Side-chain substitutions in a minibinder against ribosomal protein eS17

The target was small ribosomal subunit protein eS17 from the TACK group, possibly a single domain of it.

Target sequence: MGRVKPRYVKSIAAKLLEAYPDKFTDSFDENKKIVAELADVGSKRVRNRIAGYITRLVKASKAKEKQEESTIATP

Starting binder sequence: MKSPDELLAEHARLNRQFRAGMKAGGDIDELIRIFDAMFERIAEIDLRKAIPQVEIQYEILSNPDEGFPPEHVEAMKERAEELLAEFRRRLQ

All structures and binding effects described here were computed, and none was measured.

Trial 1. K49D with E55K was predicted to diminish binding greatly relative to the reference, the best design so far and here the starting binder. In binder helix 3, D49 stayed against target Y20 but lost the lysine's hydrogen bond to the target A19 backbone, while K55 largely withdrew from target K15. Repulsion between these lysines may have contributed, though neither substitution was tested alone.

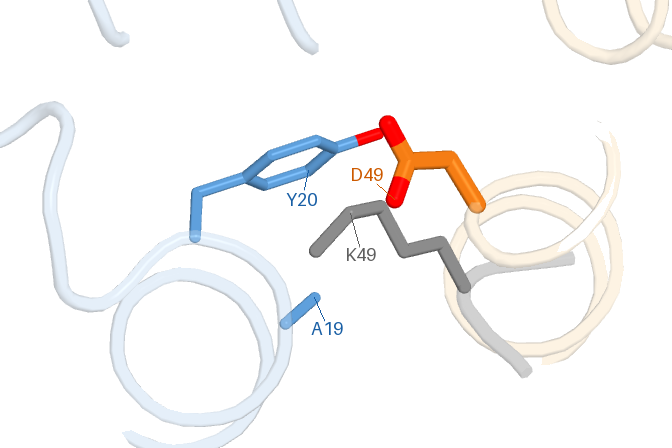
K49D beside target A19 and Y20, with the old side chain gray, the new one orange and target residues blue. Dashes in these pictures mark polar contacts in a single prediction; some don't hold up in repeat predictions, and the text doesn't count them.

Trial 2. Q53A was predicted to diminish binding sharply. From helix 3, the glutamine had rested against target Y20 and hydrogen-bonded to both that tyrosine and the target L38 backbone. Alanine has no polar side chain and hardly reached Y20, so the loss of this bridge was the likely cause.

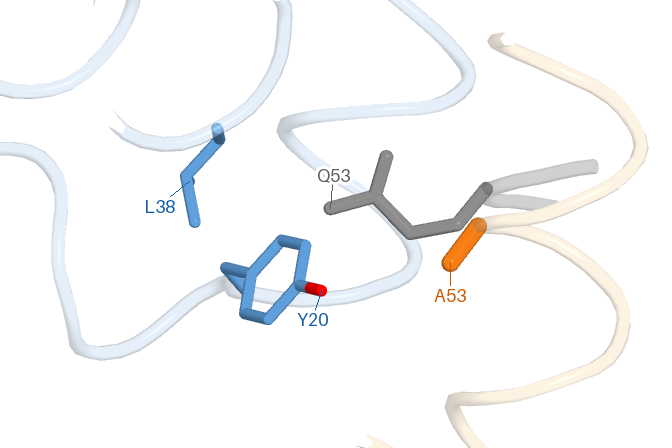
Q53A with target Y20 and L38.

Trial 3. Together, I56R and E66Q were predicted to diminish binding severely. The variant could not be placed reliably on the target. I56 in helix 3 had nestled among target I12, K15 and L16, whereas the binder's loop residue E66 only grazed the surface. A long cation plausibly suited that largely nonpolar patch poorly, but its effect was not isolated.

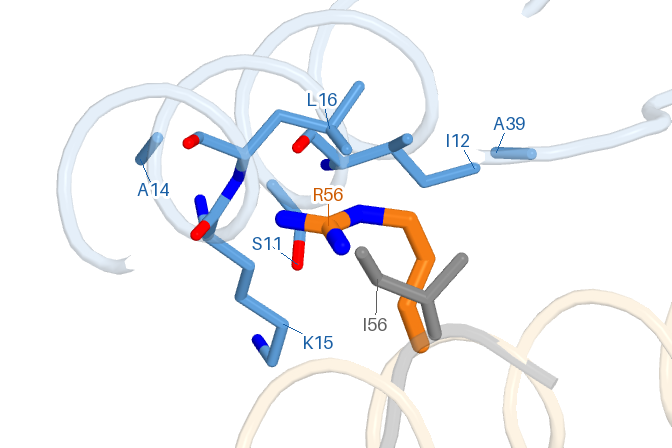
I56R, laid onto the earlier design's pose, with target S11, I12, A14, K15, L16 and A39.

Trial 4. R16N, in binder helix 1, was predicted to diminish binding. Both side chains only brushed target D40, so direct contacts did not explain the result. The arginine may have supplied longer-range attraction to that aspartate.

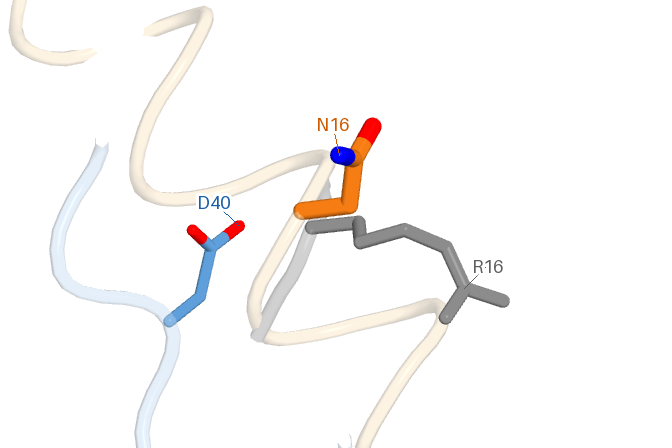
R16N near target D40.

Trial 5. For Q53Y, binding was predicted to diminish greatly. No dependable binding arrangement emerged, leaving no new contacts to examine. A rigid aromatic ring probably could not reproduce the glutamine's link between target Y20 and the target L38 backbone.

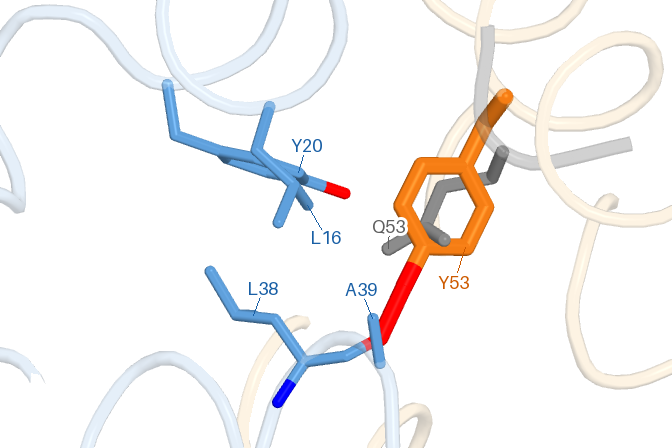
Q53Y with target L16, Y20, L38 and A39.

Trial 6. K49T was predicted to leave binding about the same, and the reference was kept. Threonine gave up the hydrogen bond to the target A19 backbone but lay against target A19 and Y20. Neither that bond nor the positive charge appeared essential.

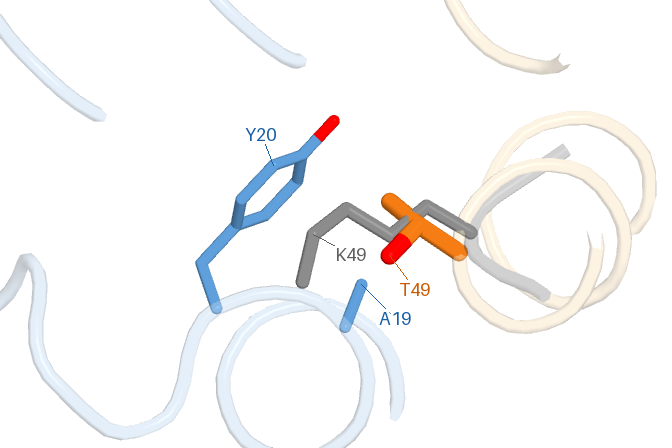
K49T beside target A19 and Y20.

Trial 7. R16W was predicted to diminish binding. Tryptophan made only glancing contact with target D40, as arginine had. Binder N15 gained a hydrogen bond to the D40 backbone, while binder Q53 no longer rested against target Y20. Both replacements of R16 removed a positive charge, consistent with an electrostatic role.

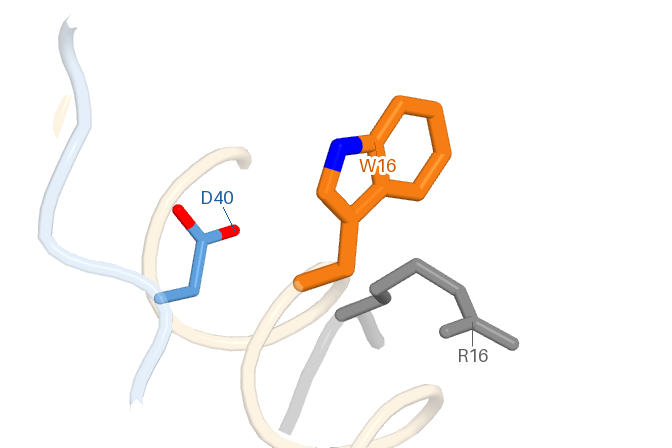
R16W near target D40.

Trial 8. E59L was predicted to boost binding, and the variant became the reference. This helix 3 glutamate had formed a hydrogen bond with target S11 and a salt bridge with target K15. Leucine instead lay against target S11, I12 and K15, and binder E55 took over the salt bridge, albeit near the negative target E18. The gain probably came from covering nonpolar surface while K15 retained an acidic partner.

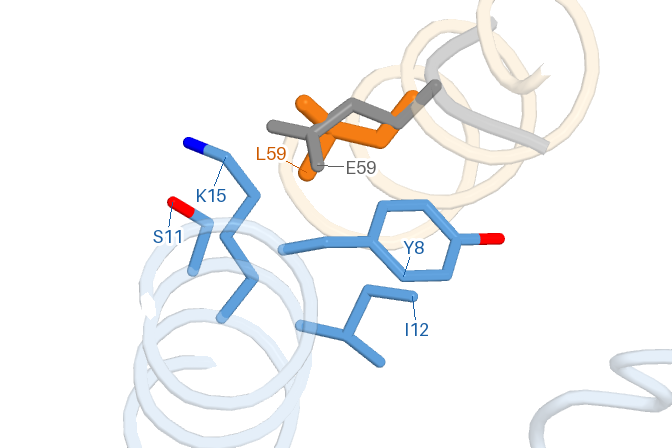
E59L with target Y8, S11, I12 and K15.

Trial 9. Pairing Q53E with I60F was predicted to diminish binding greatly. E53 kept the hydrogen bond to target Y20 but lost the one to the target L38 backbone; unlike an amide, a carboxylate cannot donate to a backbone carbonyl. F60 in helix 3 extended the isoleucine's contact with target V41 to G42. The missing bond fitted the earlier results at position 53, although the ring's bulk may also have mattered.

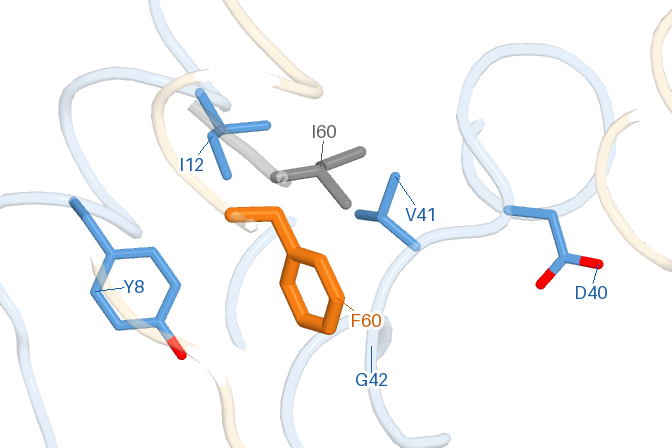
I60F with target Y8, I12, D40, V41 and G42.

Trial 10. With N15L, predicted binding was essentially unchanged, so the reference stood. The helix 1 leucine leaned on target D40, which asparagine had only skimmed, while binder L59 lost contact with target I12. The small gains and losses may have cancelled.

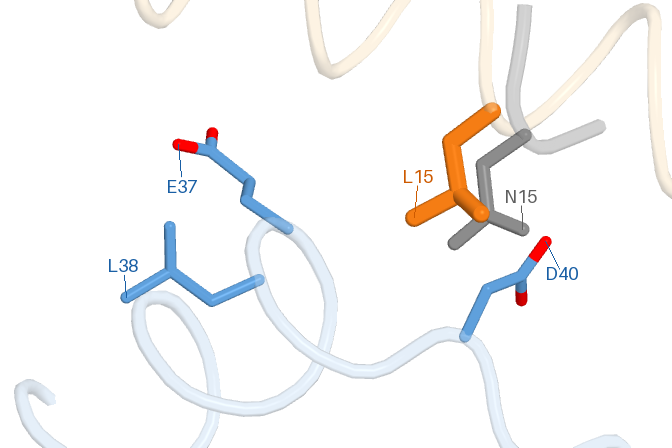
N15L with target E37, L38 and D40.

Trial 11. I60S combined with E66D was predicted to diminish binding. Serine still touched target V41, D66 remained peripheral, and binder R19 lost its salt bridge to target D40. Poorer nonpolar coverage of the valine and the lost charge pair were both plausible causes, and the two substitutions could not be separated.

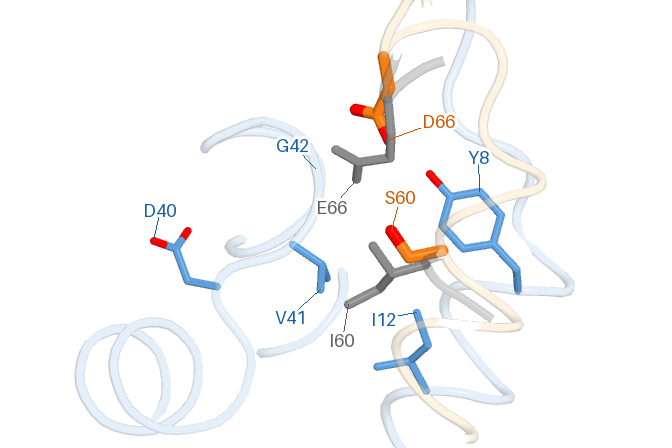
I60S and E66D with target Y8, I12, D40, V41 and G42.

Trial 12. E66F was predicted to diminish binding substantially. The ring settled against target V41 and G42, which the loop glutamate had scarcely reached, but binder I60 lost its contact with V41. The new group may have displaced a better partner, so added contact need not mean a better interface.

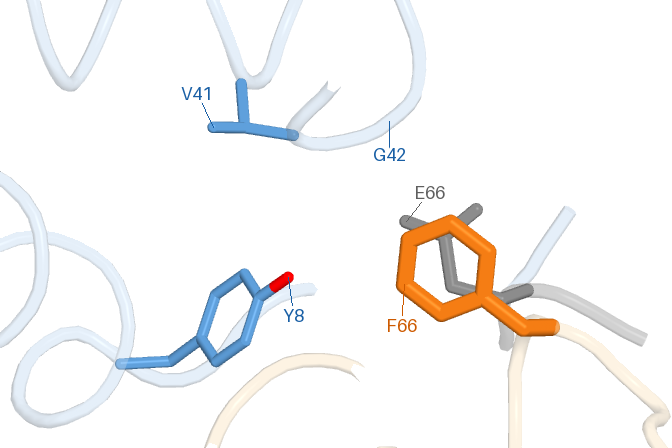
E66F with target Y8, V41 and G42.

Trial 13. H11F was predicted to boost binding and was carried forward alongside E59L. The helix 1 histidine had made little contact with target E37 and L38, whereas phenylalanine sat against L38. Binder I56 also reached target A39, and binder E66 reached target V41. A nonpolar ring was probably a better match for the leucine than the polar imidazole.

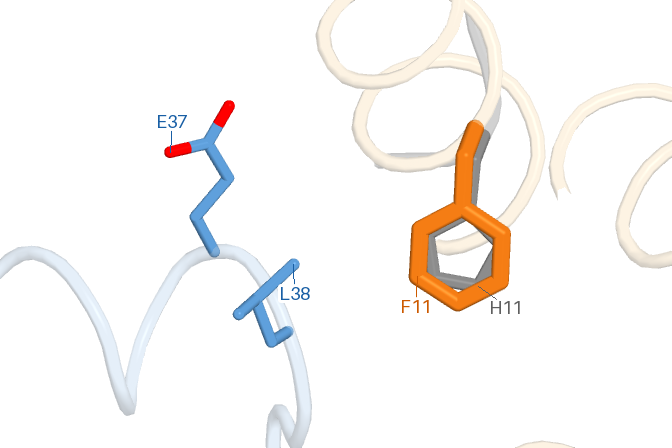
H11F with target E37 and L38.

Trial 14. K49Y together with D65E was predicted to diminish binding greatly. Y49 lay against target A19 and Y20 without the backbone hydrogen bond, and E65 in the binder loop lost the aspartate's faint contact with target G2 and K5. Threonine had lost the same bond harmlessly, so these contacts did not readily explain the drop, and either substitution could have been responsible.

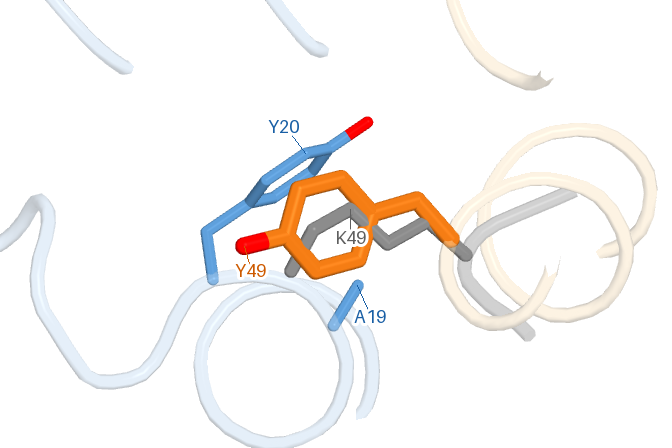
K49Y beside target A19 and Y20.

Trial 15. The combination of N15D and Q53V was predicted to diminish binding sharply. D15 gained a hydrogen bond to the target D40 backbone, though it brought a negative charge near that acidic residue. V53 touched target Y20 but lost the glutamine's hydrogen bonds. That loss was the likelier cause given Q53A, but this pair could not establish it.

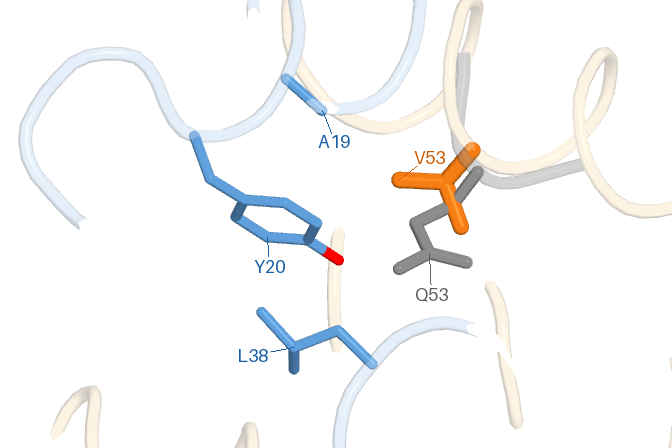
Q53V with target A19, Y20 and L38.

Trial 16. D46S with N63D was predicted to boost binding, and both loop substitutions entered the reference. Position 46 had no persistent contact with the target before or after. D63 stayed against target Y8 and exchanged the asparagine's hydrogen bond to it for a salt bridge with target K5, which binder D65 now also touched. The new charge pair offered a plausible explanation, although an indirect contribution from S46 remained possible.

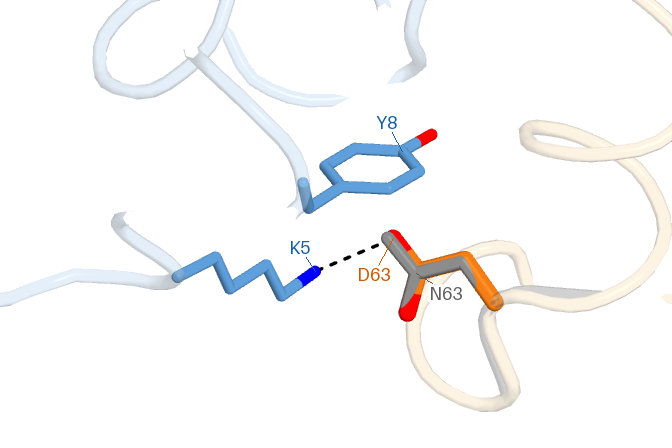
N63D with target K5 and Y8.

Trial 17. For F11I, binding was predicted to diminish greatly. Isoleucine did not maintain the contact with target L38. Along the same helix, binder D5 lost its salt bridge to target K23, and binder L8 left target Y20. Since histidine had also done less well, the position seemed to need both the reach and the nonpolar character of phenylalanine.

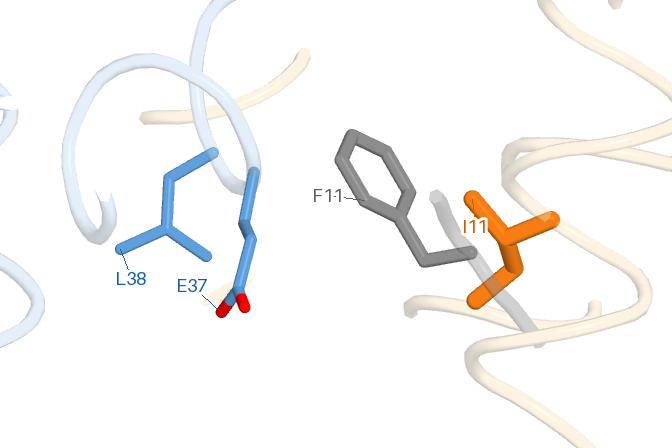
F11I with target E37 and L38.

Trial 18. R19K and L59T were jointly predicted to diminish binding. In helix 1, K19 preserved the salt bridge and backbone hydrogen bond with target D40 but lay less snugly against it. T59 touched target Y8 and I12, giving up the leucine's contacts with target S11 and K15. Reduced surface coverage at either position could have accounted for the result.

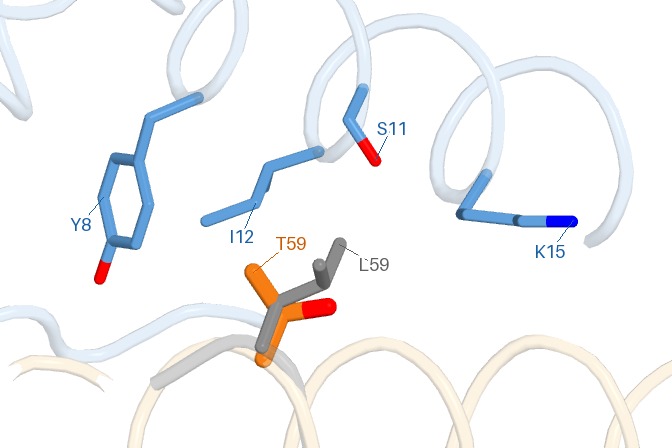
L59T with target Y8, S11, I12 and K15.

Trial 19. K49G was predicted to leave binding roughly unchanged and was not adopted. Glycine lost the hydrogen bond to the target A19 backbone and the contact with target Y20, remaining only marginally near A19. As with threonine, this suggested that the lysine contributed little despite its visible contacts.

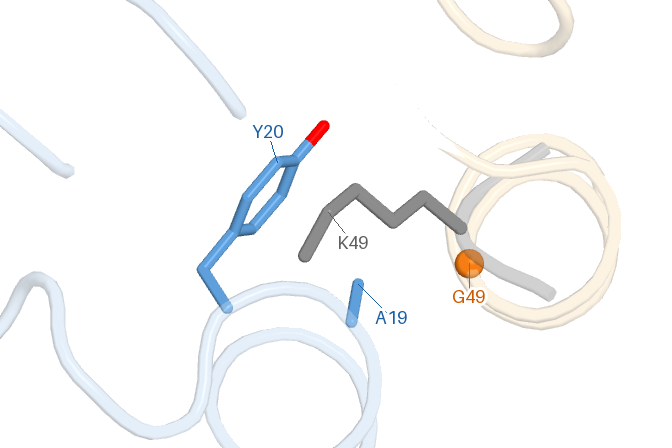
K49G beside target A19 and Y20.

The best design came from trial 16 and carried H11F, D46S, E59L and N63D. Its interface was modelled with confidence, and it was predicted to bind far better than the starting binder.

Final binder sequence: MKSPDELLAEFARLNRQFRAGMKAGGDIDELIRIFDAMFERIAEISLRKAIPQVEIQYLILSDPDEGFPPEHVEAMKERAEELLAEFRRRLQ

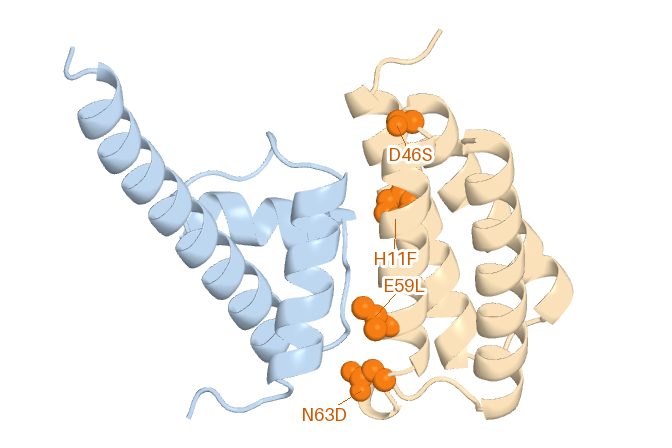
The final complex, with the target pale blue, the binder pale orange and side chains differing from the start as orange spheres.

For this target, the predictions favored nonpolar coverage around a well-placed polar bridge. Binder position 53 was best served by glutamine, linking target Y20 to the target L38 backbone. Phenylalanine at binder position 11 suited target L38, and leucine at 59 suited target S11, I12 and K15. The best design also kept binder I56 against target K15, L16 and A39, and binder I60 against target V41, although these isoleucines were only varied in paired substitutions.

Around that core, the favored design matched the target's charges: binder D5 with target K23, binder R19 with target D40, binder E55 with target K15, and binder D63 and D65 with target K5. Arginine was also preferred at binder position 16, despite little direct contact. Binder position 49 tolerated threonine or glycine, and 15 tolerated leucine.

The predictions argued most clearly against replacing binder Q53 or R16, shortening F11 to isoleucine, or placing phenylalanine at 66. Paired substitutions gave more tentative warnings against a positive charge at binder position 55 or 56, and against small polar side chains at 59 or 60.